User: The target is a transglutaminase-like domain-containing protein from an Alphaproteobacteria bacterium.

Target sequence: MPVQPTIGRMSLSEAQAYLNGGLVGLDVFQLREGVPPISEALRSGRLRYERRDEEEHWKNIREIWADGFGDCEDLASAIAAELIFFRGHRAELRLFRVRPGLVHAVAVDLTTGEVYDPSRTGGMGAP

Starting nanobody, numbered sequentially: QVQLQESGGGLEQPGGSLRLSCATSGVSFDDYVMGWYRQAPGKQRELVATFISEDNTYYADFVEGRFTISRDNAKNTVYLQMNGLRPEDTAVYYCHANTIAGVDPGSDRYWGQGTQVTVSS

Here is the predicted structure of the unmutated complex.
């Protein structure tokens, strides 16, 4: 199981590459092993989008379920993994700066062009 | 209601340039992801470029750095600057708007009528 690098030492491009090459892949593996997908649970409110952790590690799907919530990187990585595993689509996480000091994550379905923003699920707040 | 109107297509020589425009109405750019697709005769429509934000754009591999998507908020217009045109770029180009969604596909997807780009062989 790969060890996550120190989060505060990566550029935005490096963080995006790490999440797509590492976390999304781990999430796909966990989905294959039978860990439940998070999309329905986000829609129903069983799992929540919460922006809490400035110095935290990125959660895989099993950790999202254990904690009951994830931030935009956690959830976008999981959604990208669901698009890959259940739909067979090309998908990835994309990071962007909303404003100085604020980064947001979305999942992009590269097969269809659709963009999924986990902060818009079930009346959840803005990024 | 959302409306998209493309313009700027035409006939060009290999290596030439075209700038496609997509005039939008009813689009709040904060709530929509804008994109360009193309469809050659007998082929499936394929993604060319996506504008997510000023800091985040996507291009299909076949673009190879030749095209640039941009957005002018004041004019409610999305552009595709096409340089280094090749005969294989010949297609109808469509502007596309999709609502940003949570965990489900966007409920509203909108297409323009398309503009023909022809690059002579």
């Amino acid at each position: 199981m790969p060890v996550q690098p120190t989060i505060g030492r990566m550029s935005l491009s490096e963080a995006q590459a790490y999440l797509n090459g590492g976390l999304v892949g781990l999430d796909v593996f966990q989905l294959r092993e039978g860990v439940p997908p998070i999309s329905e649970a986000l829609r129903s409110g069983r799992l929540r989008y919460e922006r809490r952790d400035e110095e935290e590690h990125w959660k895989n799907i099993r950790e999202i379920w254990a904690d009951g919530f994830g931030d935009c990187e956690d959830l976008a990585s999981a959604i990208a993994a669901e698009l890959i595993f259940f739909r067979g689509h090309r998908a990835e996480l994309r990071l962007f700066r909303v404003r100085p000091g604020l980064v947001h994550a979305v999942a992009v379905d590269l097969t269809t062009g659709e963009v999924y923003d986990p902060s818009r699920t079930g009346g959840m707040g803005a990024p | 209601q959302v409306q998209l109107q493309e313009s700027g297509g035409g006939l060009e020589q290999p290596g030439g340039s075209l700038r496609l425009s997509c005039a939008t109405s009813g689009v709040s750019f904060d709530d929509y992801v804008m994109g360009w697709y193309r469809q050659a005769p007998g082929k499936q429509r394929e993604l060319v470029a996506t504008f997510i934000s000023e800091d985040n754009t996507y291009y299909a591999d076949f673009v190879e750095g030749r095209f640039t998507i941009s957005r002018d908020n004041a004019k409610n217009t999305v552009y595709l600057q096409m340089n280094g045109l090749r005969p294989e770029d010949t297609a109808v180009y469509y502007c596309h708007a999709n609502t940003i969604a949570g965990v489900d596909p966007g409920s509203d997807r909108y297409w323009g009528q398309g503009t023909q780009v022809t690059v002579s062989s």

Reply: All structures and binding outcomes here are computed, not measured.

User: What happens with Y to V at position 58, A to G at position 101 and S to I at position 107 of the binder?

Reply: Predicted affinity is higher, making this the running best. In CDR2, V58 keeps the tyrosine's contact with target L110. In CDR3, G101 keeps a backbone hydrogen bond to target D117 but loses the one to V115, while position 107 still lacks a stable contact. Binder L47 and P105 gain packing, but no single substitution can be credited.

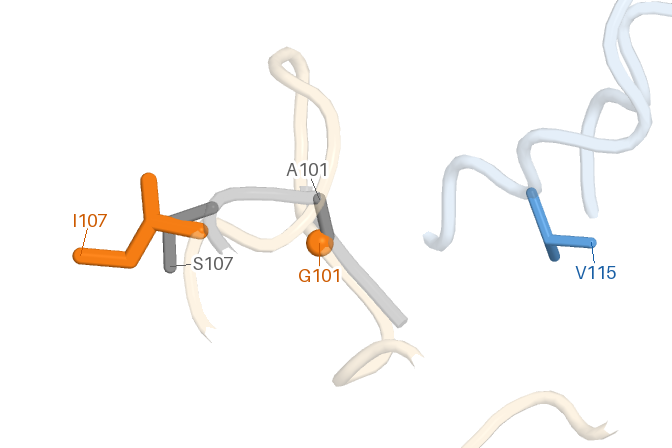
Positions 101 (A to G) and 107 (S to I) near target V115, with old side chains gray, new ones orange and the target blue. In every panel, a dashed line is a polar contact in that particular model; the description keeps to bonds found in a majority of the models.

User: And G to V at position 102?

Reply: Predicted affinity is much lower. This CDR3 glycine only grazes the target. Valine presses against target L42, P118, R120 and T121, while CDR2 loses contact with target F96 and R97, suggesting that the bulk displaces the binder.

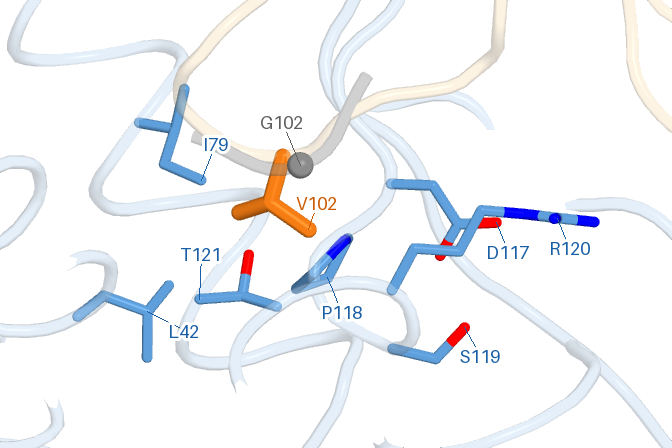
G to V at position 102, beside target L42, P118, R120 and T121.

User: What about I to F at position 52, in CDR2?

Reply: Predicted affinity is far lower. Isoleucine lies against target R94 and F96, whereas the variant has no reliable pose. The ring may be too large.

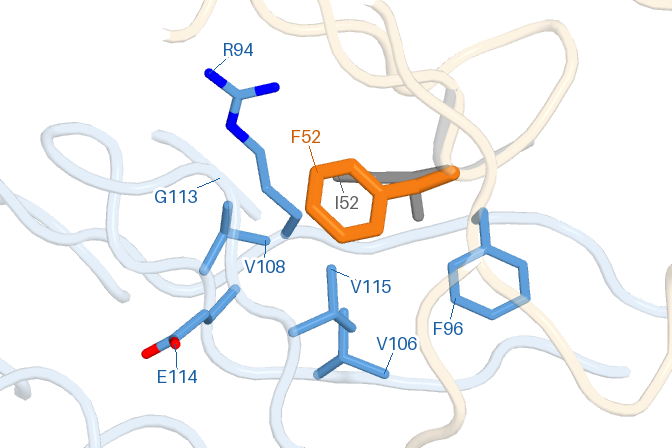
I to F at position 52, overlaid on the earlier pose near target R94 and F96.

User: D to L at position 30, in CDR1?

Reply: Predicted affinity is essentially unchanged, so the running best stands. Both residues bond to target R120 through their backbone, which probably makes the charge dispensable.

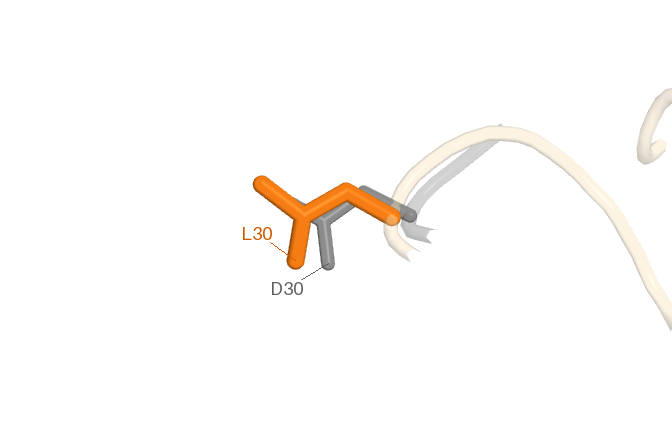
D to L at position 30, with no target residue close enough to draw.

User: What does P to F at position 105 do?

Reply: It gives higher predicted affinity and is carried forward. Proline in CDR3 touches target E114 and Y116; phenylalanine keeps Y116 and reaches S39 and I79, plausibly burying more hydrophobic surface. CDR2 trades some contacts, with binder I52 now against target V115.

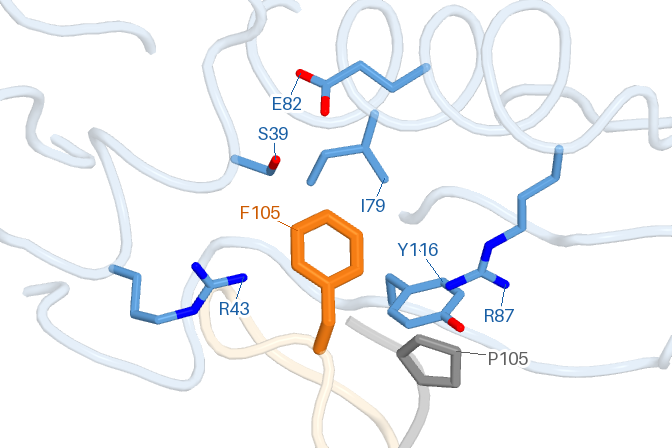
P to F at position 105, with the old binder overlaid on the new pose near target S39, I79 and Y116.

User: How about D to Y at position 31, N to Q at position 56 and I to N at position 107?

Reply: Predicted affinity is much lower, and no pose is dependable. In the running best, D31 in CDR1 pairs with target R120, N56 in CDR2 hydrogen-bonds to target R94, and I107 now rests on target E114 and Y116. Disturbing any of these could be responsible.

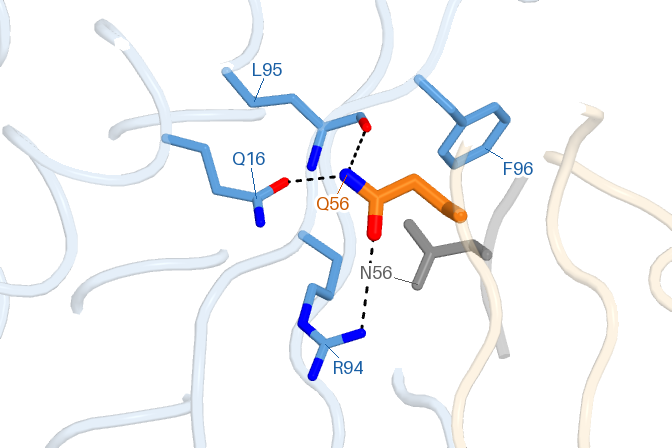
N to Q at position 56, near target R94, L95 and F96.

User: D to W at position 30, T to H at position 50 and N to W at position 56?

Reply: This round leaves predicted affinity far lower. Position 30 keeps its backbone bond, and CDR2 position 50 still touches target G113. W56 spreads over target R94, F96, V106 and V108 but gives up the hydrogen bond to R94. Binder L47, I52 and V58 lose packing, so crowding is plausible.

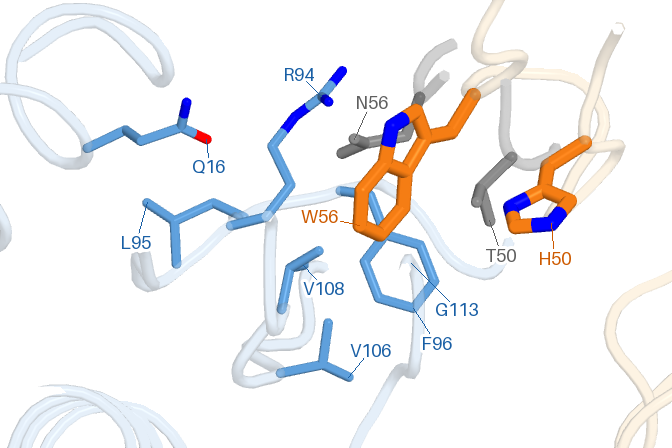
N to W at position 56 and T to H at position 50, near target R94, F96 and G113.

User: G to A at position 101, G to L at position 102 and I to V at position 107?

Reply: Together they make predicted affinity much lower. A101 keeps the backbone bond to target D117 but not V115, and V107 loses the isoleucine's packing. L102 pushes against target L42, P118 and R120, echoing valine there, though its share is uncertain.

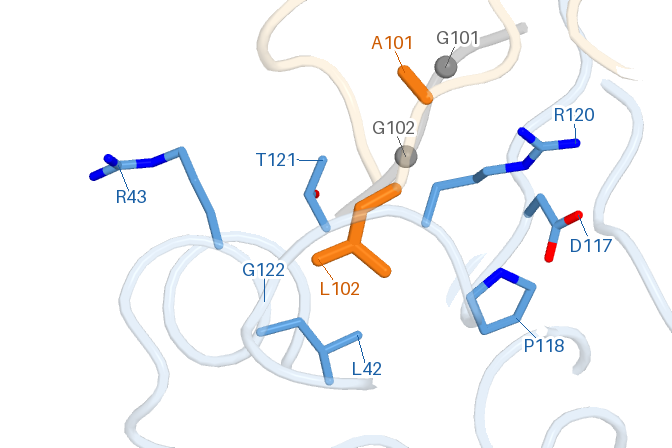
G to L at position 102 and G to A at position 101, near target L42, D117 and R120.

User: What about I to T at position 100, in CDR3?

Reply: Predicted affinity is far lower. Isoleucine nestles against target V115 and R120, while the threonine variant cannot be placed confidently. A smaller, polar side chain probably covers that surface poorly.

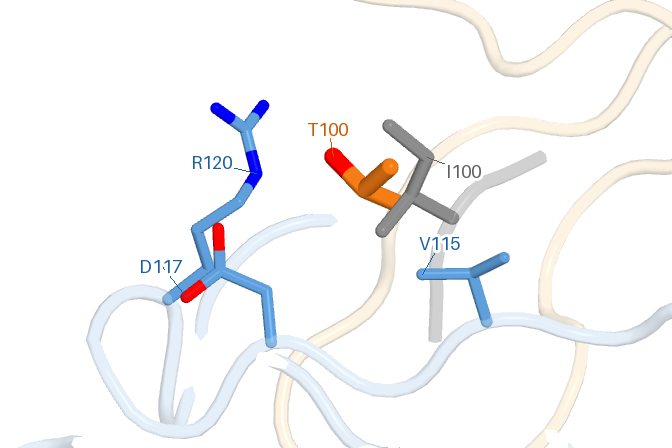
I to T at position 100, near target V115, D117 and R120.

User: V to I at position 58, G to S at position 101 and V to I at position 103?

Reply: The result is much lower predicted affinity. I58 adds target V108 to L110, but S101 loses the backbone bond to target V115. In CDR3, position 103 keeps target L42 while exchanging P118 and T121 for S39 and I79. Packing is lost elsewhere too, hinting that these modest enlargements unsettle the fit.

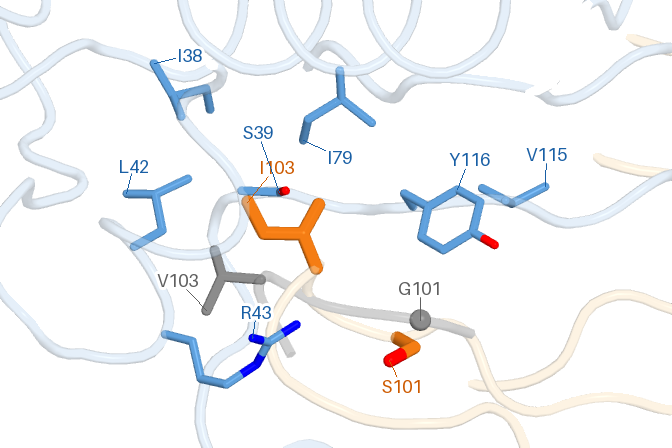
V to I at position 103 and G to S at position 101, near target S39, L42 and V115.

User: M to V at position 34, V to F at position 58 and D to P at position 108?

Reply: Predicted affinity is far lower, with no trustworthy pose. Only V58 has a steady contact beforehand, with target L110. Phenylalanine may crowd it, or the other substitutions may distort CDR1 and CDR3.

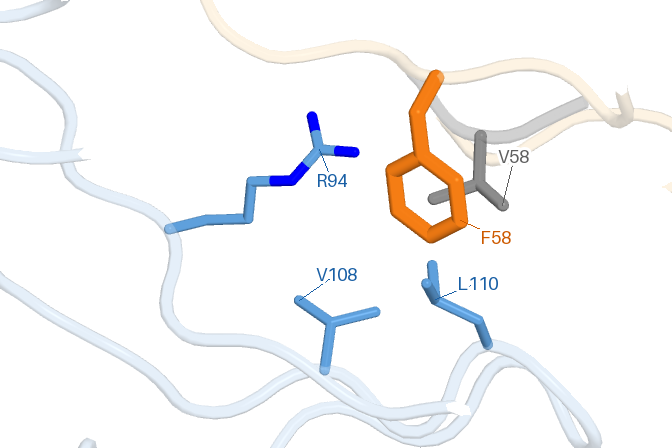
V to F at position 58, near target R94, V108 and L110.

User: I to L at position 52, N to E at position 56 and F to V at position 105?

Reply: Much lower predicted affinity follows, and the pose is unresolved. The substitutions alter the residues meeting target V108 and V115, bonding to R94, and covering S39, I79 and Y116, respectively. Their effects cannot be separated.

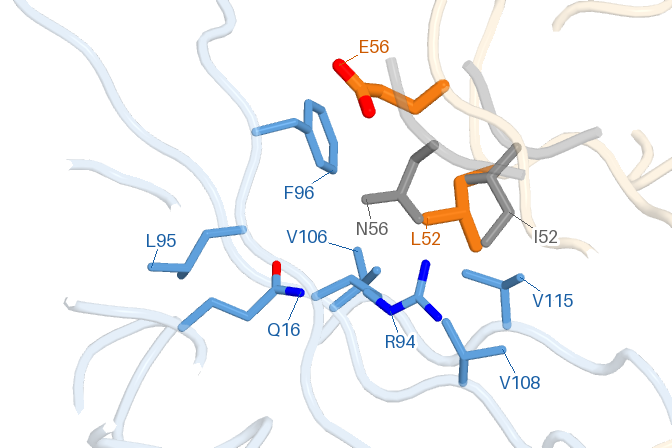
I to L at position 52 and N to E at position 56, near target R94, V108 and V115.

User: R to S at position 109, in CDR3?

Reply: Predicted affinity is far lower, without a credible pose. Arginine forms a salt bridge with target E114 that short, neutral serine cannot, so that pairing is likely an anchor.

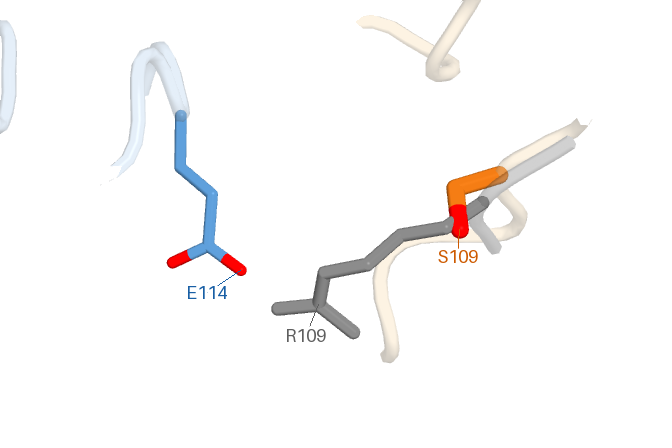
R to S at position 109, beside target E114.

User: I to V at position 52, N to R at position 98 and F to H at position 105?

Reply: For this combination, predicted affinity is much lower and the placement uncertain. V52 and H105 offer less hydrophobic surface for the existing packing, while arginine adds bulk where CDR3's N98 only skims target G113 and E114. Each could contribute.

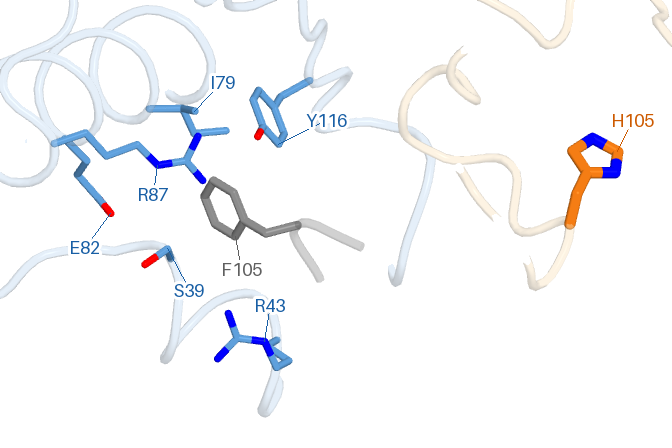
F to H at position 105, overlaid on the earlier pose near target S39, I79 and Y116.

User: D to P at position 30?

Reply: Predicted affinity is lower. The backbone bond to target R120 disappears, and binder V103 leaves target T121. Since leucine is tolerated here, proline's backbone constraint is the likely cause.

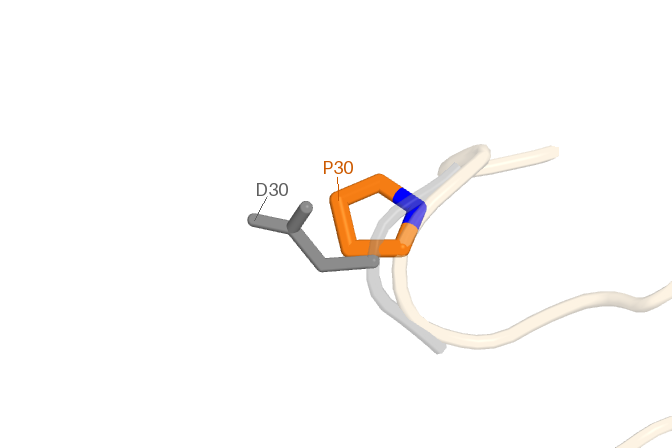
D to P at position 30, with no target residue near enough to show.

User: V to Y at position 58?

Reply: Restoring tyrosine makes predicted affinity far lower. It keeps target L110, adds R94 and hydrogen-bonds to R90, yet binder L47, T50 and I52 lose their contacts with target T112, G113 and V115. The ring may pry that region away.

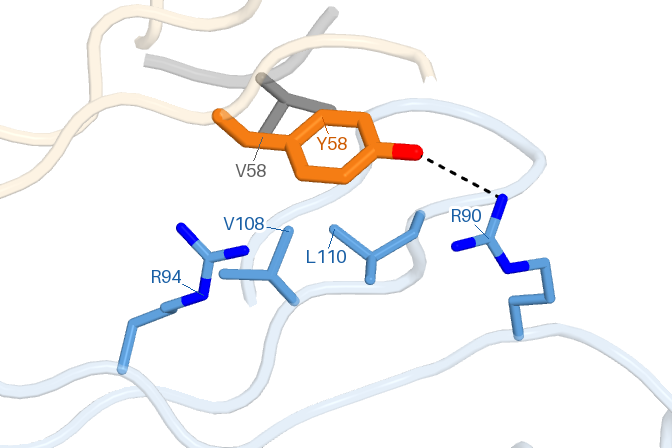
V to Y at position 58, near target R90, R94 and L110.

User: F to Y at position 105 and G to N at position 106?

Reply: Predicted affinity is higher, and both are kept. Y105 retains the ring's packing, adds target L83 and hydrogen-bonds to target E82, while binder V103 gains target I38. Neighbouring CDR3 position 106 has no lasting contact either way. The hydroxyl is a plausible cause, though it is not isolated.

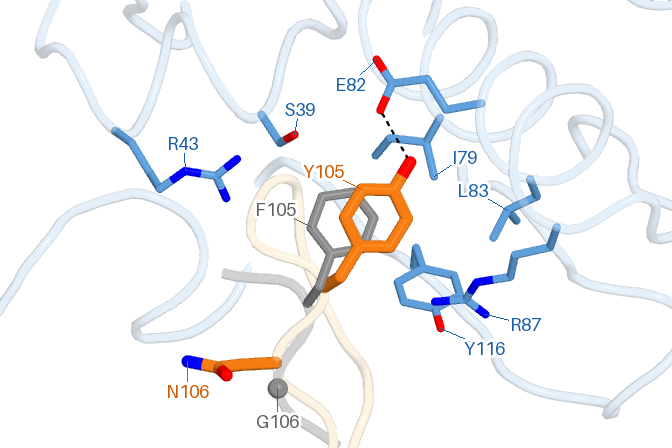
F to Y at position 105 and G to N at position 106, near target I79, E82, L83 and Y116.

User: Which design is best overall?

Reply: That last one, with a confidently modelled interface and far higher predicted affinity than the start: QVQLQESGGGLEQPGGSLRLSCATSGVSFDDYVMGWYRQAPGKQRELVATFISEDNTVYADFVEGRFTISRDNAKNTVYLQMNGLRPEDTAVYYCHANTIGGVDYNIDRYWGQGTQVTVSS

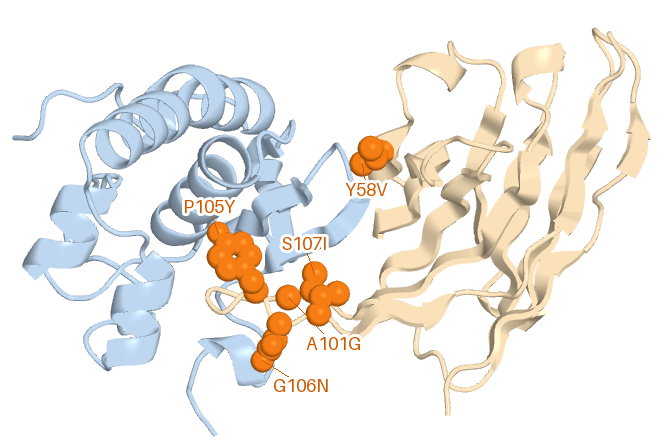
The final complex, with the target pale blue, the binder pale orange and changed side chains as orange spheres.

User: What does this target want from a binder?

Reply: The predictions favor a close fit along target residues 112 to 120. Binder G101 bonds to the backbone of V115 and D117, flanked by hydrophobic I100 and tiny G102, while binder R109 and D31 pair with target E114 and R120. Position 105 suits an aromatic ring over target I79 and Y116, with tyrosine also reaching E82. In CDR2, they favor branched hydrophobic I52, compact V58, and N56 bonding to target R94.

They disfavor rings at 52 and 58, bulk at 102, threonine at 100, proline at 30 and losing arginine at 109. Extra local contacts often fail to help when packing elsewhere is lost.